Q: The target is a GNAT superfamily N-acetyltransferase from Rhizobium.

Target sequence: MTIDIRMIRDRLPQQIADLESEARQEGYRHITRLIDEWSAGDVRFEGNGERLLGAYVDAVLAGVGGMTVEAAMSRALRMRRFYISPAMRGRGIGRMLALALLDHARSCCCIVTVHAGNDGAAKFWESLGFQANGQCGHTHRFDLHGSSFTPRSR

Starting binder sequence: QESLSVDVEEEGERFRFTLRFEIPGFRLERSVRVPKSVSKSEAPRAASELAKEVLRLAAAHVDNYTALRIRYAIFDAFENAFGLDDQ

Predicted starting complex, target first:
């Protein structure tokens, strides 16, 4: 089994439609929004620091994940549009996508944010070192240049 | 300095979205009212239209990075108001 992480640019792969169908069956609409926003020319991950990645397992698109500019905070990026096909979960694919994006972000900004919409998502991001921080429409953040030092109580 | 916000207020059967953006020498405020009942395909289109209008007005005053922040601020506000934000 070979996992191949590829940058998605210029056009969405045709197999994104399979992920959209699976996501909608699970009640998620964010892959539909990815497709619609790309088609409209509104969001194609072309801004400075932005990136969309696909994970392929034996040439099958197993998942996607991306990073856009964070609107709530200058010089920050935001994890968006993460989805892994149910049949491909438990193989570290989401972790591989997220770590590749974090590695890229180290050259571009200081903070990465994410909105974890449920407890499972929160645990995933926390396992990567994201810290809970419920400000400005995101739930977690990662400080790319070091952990914040927590002061002792006075 | 720079401030950017999108406020969402409920006005009966409608949401009112107000984008406020300010930097030294330039200030912009634009609002749109959108029925709460619009379809899930119409809400993103309304967000795109507000973003186009705001970015057209701000074009001479912002760099590409700030323009992206404005667009995402609008899209995120619409997604949140209409329950469209997934992970």
């Amino acid at each position: 089994m070979t996992i191949d992480i590829r940058m998605i640019r210029d056009r969405l792969p045709q197999q994104i439609a399979d992920l959209e169908s699976e996501a909608r069956q699970e009640g998620y609409r964010h892959i539909t929004r990815l497709i619609d926003e790309w088609s409209a020319g509104d969001v194609r991950f072309e801004g400075n620091g932005e990136r969309l990645l696909g994970a392929y397992v034996d040439a099958v698109l197993a998942g996607v994940g991306g990073m856009t500019v964070e609107a709530a905070m200058s010089r920050a990026l935001r994890m968006r549009r993460f989805y892994i096909s149910p049949a491909m979960r438990g193989r570290g694919i989401g972790r591989m996508l997220a770590l590749a994006l974090l590695d890229h972000a180290r050259s571009c900004c200081c903070i990465v944010t994410v909105h974890a919409g449920n407890d499972g998502a929160a645990k995933f991001w926390e396992s990567l070192g994201f810290q809970a921080n419920g400000q400005c429409g995101h739930t977690h953040r990662f400080d790319l240049h070091g952990s914040s030092f927590t002061p002792r109580s006075r | 300095q720079e401030s950017l916000s999108v406020d969402v207020e409920e006005e009966g059967e409608r949401f009112r979205f107000t984008l406020r953006f300010e930097i030294p020498g330039f200030r912009l405020e634009r609002s749109v009212r959108v029925p709460k009942s619009v379809s899930k395909s119409e809400a993103p289109r309304a967000a795109s239209e507000l973003a186009k209008e705001v970015l057209r007005l701000a074009a001479a005053h912002v760099d590409n990075y700030t323009a992206l922040r404005i667009r995402y601020a609008i899209f995120d506000a619409f997604e949140n108001a209409f329950g469209l934000d997934d992970q």

A: All structures and effects on binding discussed here are computer predictions, not measurements.

Q: What does the binder mutation D85E do?

A: Predicted affinity increases, and this mutant becomes the current lead. Asp85, in a binder loop, only grazes the target's Arg33 and His115, whereas the longer glutamate rests against His115. Its neighbour Asp86 also gains a salt bridge and other contacts with target Arg81, so part of the benefit may be indirect.

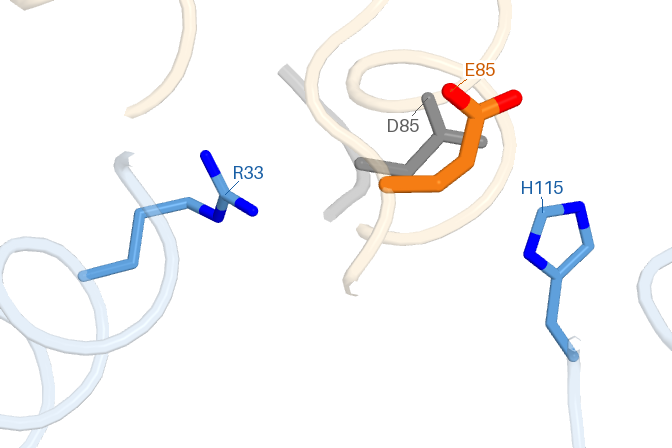
D85E with target Arg33 and His115, showing the old side chain in gray, the new one in orange and target residues in blue. Throughout, dashed lines are the polar contacts of just the one model drawn; the discussion ignores those that don't recur across predictions.

Q: What about R71K, in the binder's second helix?

A: It is predicted to be helpful and is kept. Lysine preserves the positive charge and the hydrogen bond to the backbone of target Asp42. Packing against Asp42 is lost, as is that between binder Phe75 and target Glu37, so the contacts do not explain the gain.

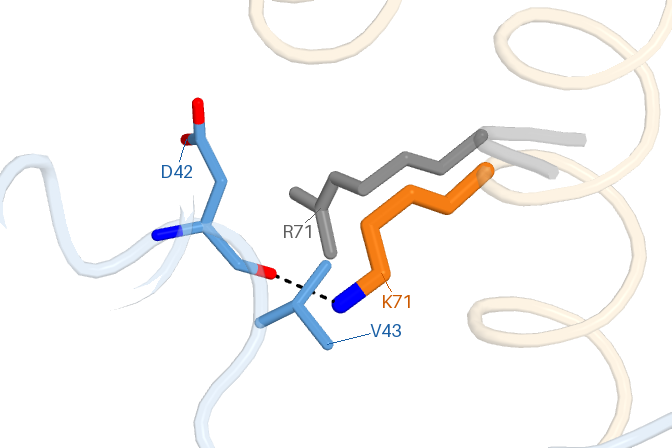
R71K beside target Asp42 and Val43.

Q: And K71Y together with L84I?

A: This mutant is a poorer predicted binder, so the current lead stands. Binder Tyr71 trades the hydrogen bond to target Asp42 for contacts with Glu37 and Val43, while loop residue 84 loses its backbone hydrogen bond to target Arg33. The binder shifts, and its Ser48 and Tyr72 lose hydrogen bonds too. Either mutation could be responsible.

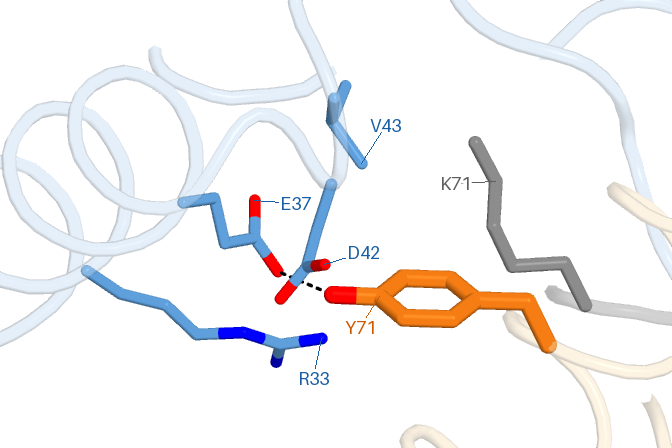
K71Y with target Arg33, Glu37, Asp42 and Val43.

Q: How does Q87F, at the tip of the binder's tail, fare?

A: Predicted affinity decreases, and Gln87 stays. The glutamine lies against target Tyr28 and Gly117 and hydrogen-bonds to Asn118. Phenylalanine touches target Tyr28, His30, Asn118 and Ala121, but its ring cannot form that bond, which suggests that a polar group is worth more here than hydrophobic bulk.

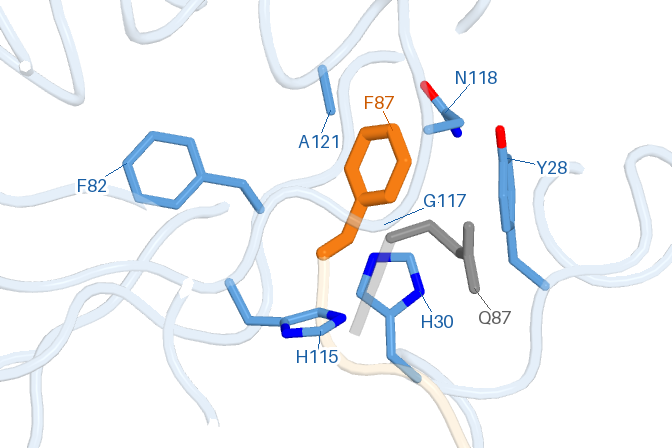
Q87F among target residues including Tyr28, His30, Gly117, Asn118 and Ala121.

Q: What happens with F75N?

A: It is predicted to be very harmful and is dropped. Phe75, on the second helix, sits against target Asp42 and Val43, whereas the small, polar asparagine merely brushes Glu37. Binder Tyr65 and Asp86 also lose hydrogen bonds, so the ring probably helps seat the wider interface.

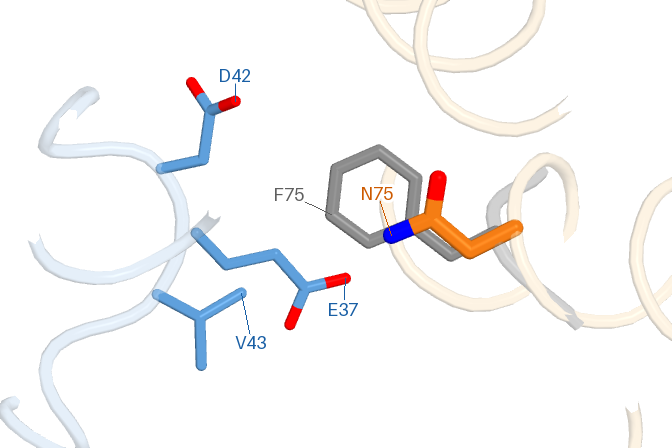
F75N near target Glu37, Asp42 and Val43.

Q: What about L4G with S48A?

A: Predicted affinity is essentially unchanged, and neither is adopted. Leu4, on the binder's first strand, has only a glancing contact with target Ala71 to lose. In the first helix, Ala48 lacks the hydroxyl that bonded to target Asp42. That bond may be dispensable, or offset by new contacts from binder Arg69 and Glu79.

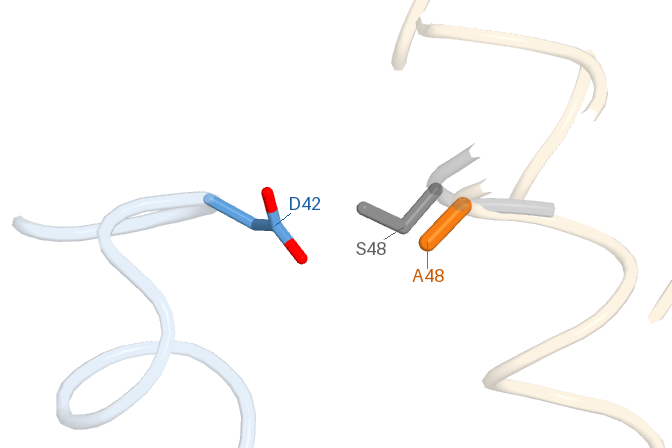
S48A next to target Asp42.

Q: And the combination of K52R, L68V and D86S?

A: The result is a much poorer predicted binder, which is set aside. Arg52, on the first helix, gains a salt bridge to target Asp42, and Val68, on the second, keeps target Val69 but loses Gly47. In the tail, Ser86 hydrogen-bonds to target His30 but gives up the aspartate's salt bridges to Arg33 and Arg81. Losing that charge is a plausible cause, though it is not isolated.

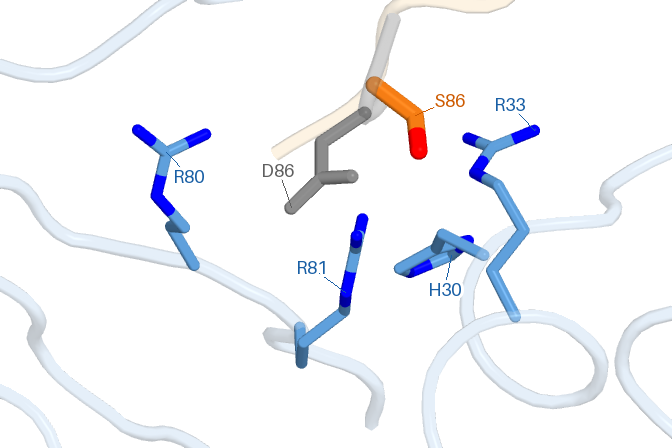
D86S with target His30, Arg33, Arg80 and Arg81.

Q: What comes of R69A plus K71S?

A: Predicted affinity decreases sharply, so the current lead is retained. In that lead, these long, basic residues of the second helix hydrogen-bond to the target backbone, Arg69 at Ala71 and Lys71 at Asp42. Shorter side chains presumably cannot reach, but the mutant cannot be placed reliably on the target, so its contacts are unknown.

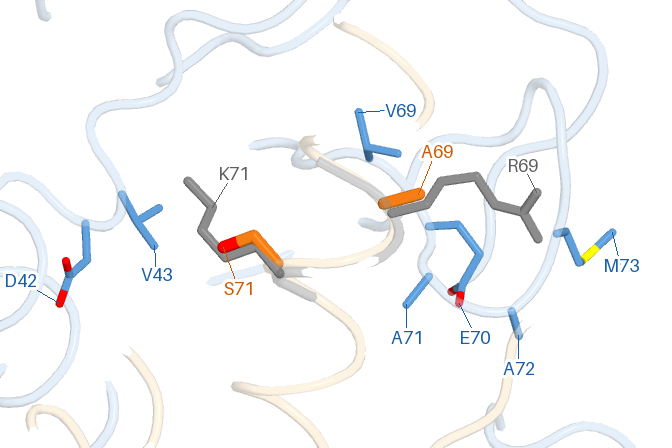
R69A and K71S, with target residues including Asp42 and Ala71.

Q: How about L68A with N80R, both in the second helix?

A: This is a better predicted binder and becomes the current lead. Ala68 still touches target Val69, though no longer Gly47, and Arg80 reaches target Gly137, where asparagine had no lasting contact. The tail also adjusts: Gln87 gains a backbone hydrogen bond to target His30, while Asp86 loses its salt bridge to target Arg33. Neither mutation can be credited alone.

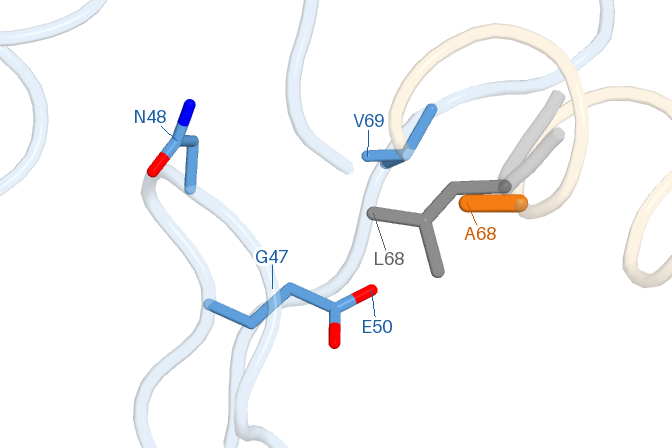
L68A with target Gly47, Asn48, Glu50 and Val69.

Q: What does S41R do in the first helix?

A: It is predicted to be harmless, but brings no gain and is not kept. Serine makes no stable contact, while arginine forms a salt bridge with target Asp36. The cost of drawing both charges out of water may cancel their attraction.

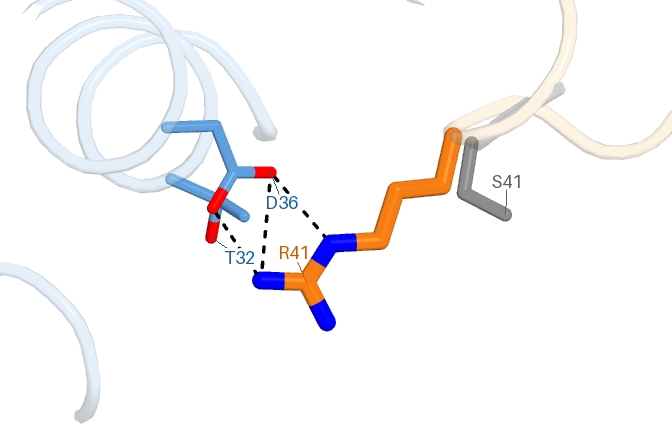
S41R near target Thr32 and Asp36.

Q: And R69P with K71R?

A: The pair is predicted to be very harmful and is discarded. No trustworthy bound arrangement emerges to show what becomes of the hydrogen bonds to target Ala71 and Asp42. Proline cannot replace arginine's side-chain bond and tends to disrupt helices, making it a likely cause, although arginine at binder position 71 also compares poorly with lysine.

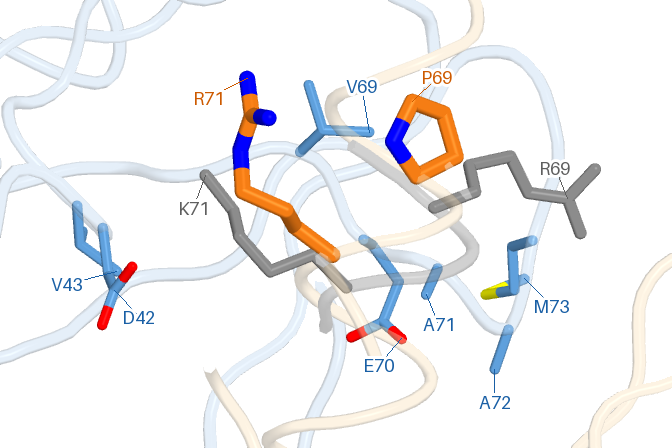
R69P and K71R, with target residues including Asp42 and Ala71.

Q: What about R69A paired with Y72Q?

A: Predicted affinity decreases greatly, and the current lead stays. Binder Ala69 loses the hydrogen bond to target Ala71. On the same helix, Gln72 keeps contact with target Thr68 and bonds to target Arg80, but loses the tyrosine's packing against Val43 and hydrogen bond to Glu50. Both losses may count, since neither mutation appears alone.

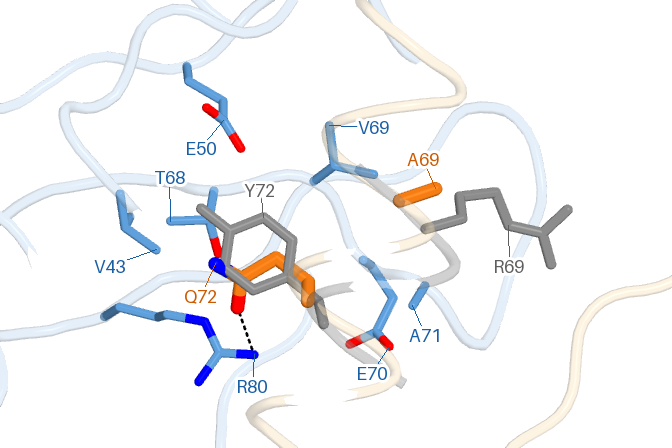
Y72Q and R69A, with target residues including Val43, Glu50, Thr68, Ala71 and Arg80.

Q: How does K52R with A73S compare?

A: Predicted affinity stays about level, and neither is carried forward. In the current lead, Lys52 already forms a salt bridge with target Asp42, which arginine simply reproduces. Position 73, on the second helix, only skims target Ala71 with either small side chain.

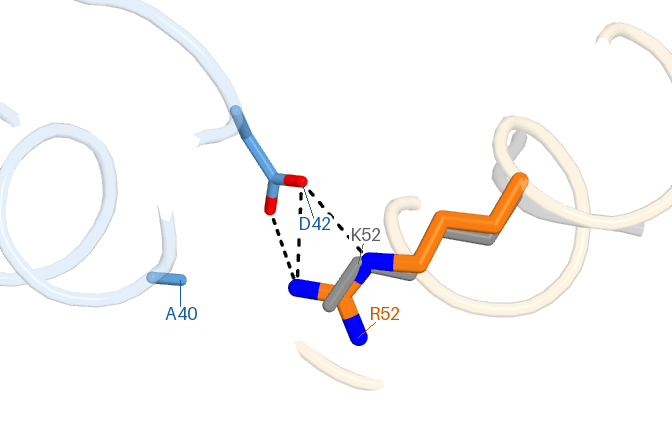
K52R beside target Ala40 and Asp42.

Q: What is the effect of K40D and E79D?

A: Predicted affinity increases, making this mutant the current lead. Lys40, on the first helix, has no steady partner, but aspartate forms a salt bridge with target Arg29. On the second helix, the shorter Asp79 keeps its bridge to target Arg33, loses the one to Arg81 and no longer crowds the negative Glu37. Better charge matching at either site could explain the gain.

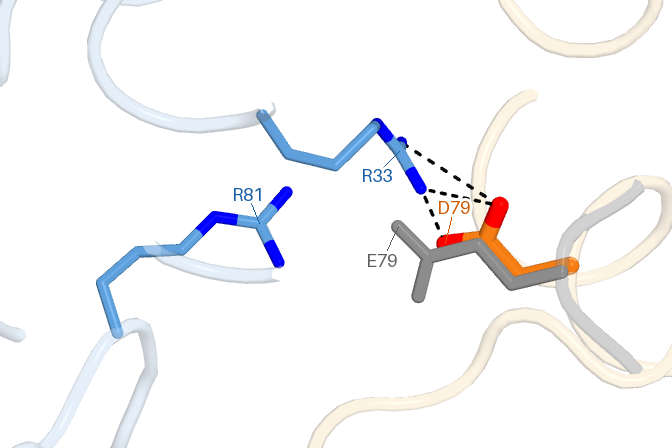
E79D with target Arg33 and Arg81.

Q: And S41R, P44G and D79E together?

A: They are predicted to be helpful, and all three are kept. On the first helix, Arg41 pairs with target Asp36, while Gly44 gives up most of proline's contact with target Arg33. The restored Glu79 bridges to target Arg81 instead of Arg33 and again lies near Glu37. In the tail, Glu85 gains a salt bridge to target Arg78 and Gln87 gains backbone hydrogen bonds, while Asp86 lets go of target Arg81. S41R alone is neutral in an earlier lead, so the gain may depend on the other mutations or on the combination.

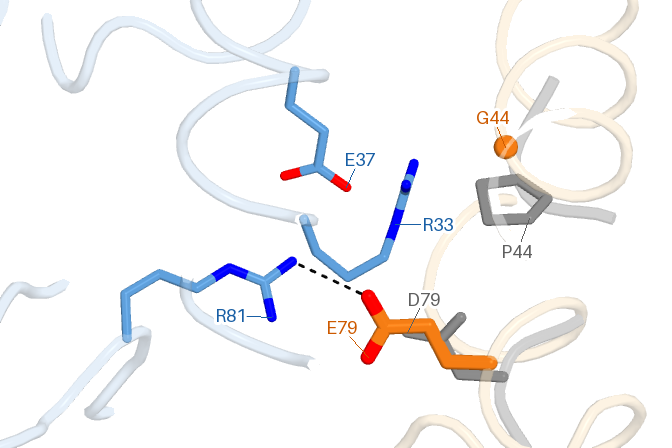
D79E and P44G with target Arg33, Glu37 and Arg81.

Q: What about K52T, Y65K and D76N?

A: This mutant is a far poorer predicted binder and is not taken up. Its placement is too uncertain to give contacts. In the current lead, Lys52 hardly meets the target, but on the second helix Tyr65 lies against target Val69 and bonds to the backbone of Arg75, and Asp76 bridges to target Arg78 and Arg80. Losing that ring or that negative charge probably matters most.

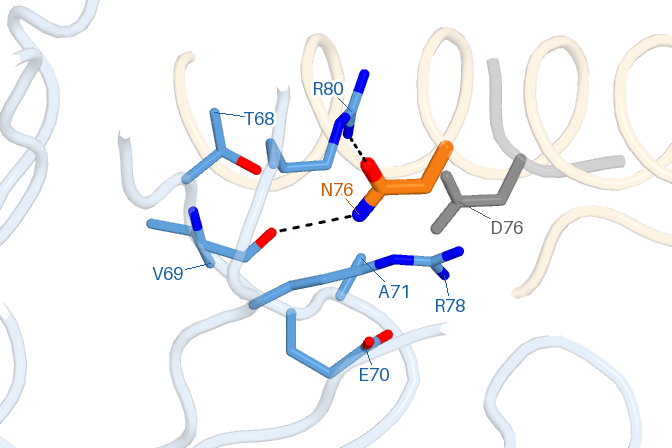
D76N with target residues including Glu70, Arg78 and Arg80.

Q: What does F82H do?

A: It is predicted to be neutral, so the current lead is unchanged. Either ring at this second-helix position makes only marginal contact with target Arg29, which may be why the swap matters little.

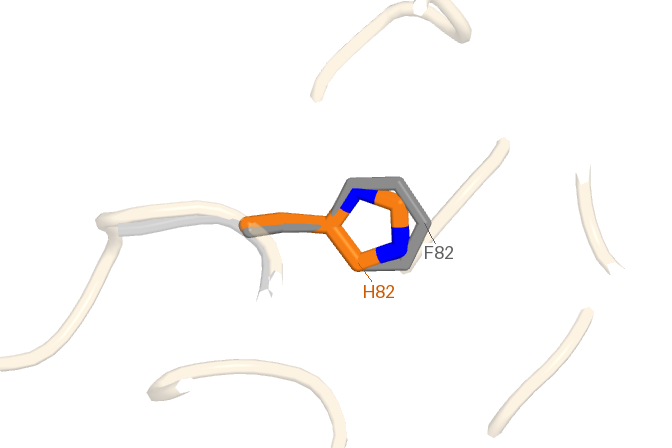
F82H, with no target residue near enough to be drawn.

Q: Which design is best overall?

A: The one carrying K40D, S41R, P44G, L68A, R71K, N80R and D85E. It is a far better predicted binder than the start, with a confidently modelled interface.

Its sequence is: QESLSVDVEEEGERFRFTLRFEIPGFRLERSVRVPKSVSDREAGRAASELAKEVLRLAAAHVDNYTAARIKYAIFDAFERAFGLEDQ

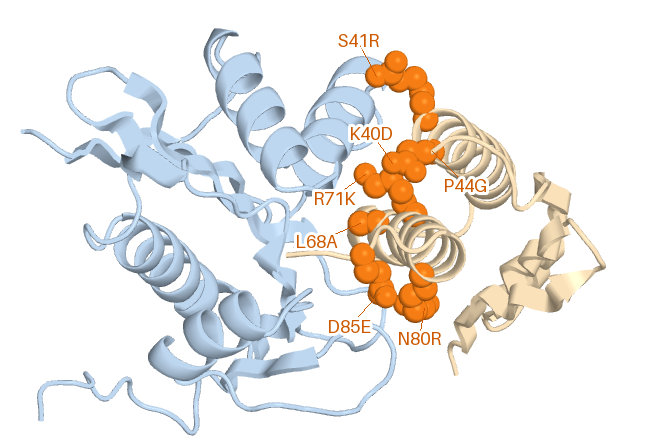
The whole final complex, with the target pale blue, the binder pale orange and side chains that differ from the start as orange spheres.

Q: So what does this target want from a binder?

A: The predictions favor a second helix that lays aromatic rings on the target surface around Val43 and Val69. The clearest case is binder Phe75, while Tyr65 and Tyr72 are supported by their contacts and by combined mutations. Long, basic side chains at binder positions 69 and 71 reach the target backbone, with lysine preferred to arginine at 71, and alanine suffices at 68.

Around this core, they favor complementary charges: binder Asp76, Glu79 and Glu85 face the target's Arg78, Arg80 and Arg81 as a group, and binder Asp40 faces target Arg29. The tail does best with glutamate at 85 and glutamine at 87, and probably aspartate at 86.

They argue against a small polar residue at 75, phenylalanine at 87, and combinations that remove the binder's Arg69, its interface tyrosines or its charges at 76 and 86. An extra salt bridge, like that from binder Arg41 to target Asp36, need not increase predicted affinity by itself.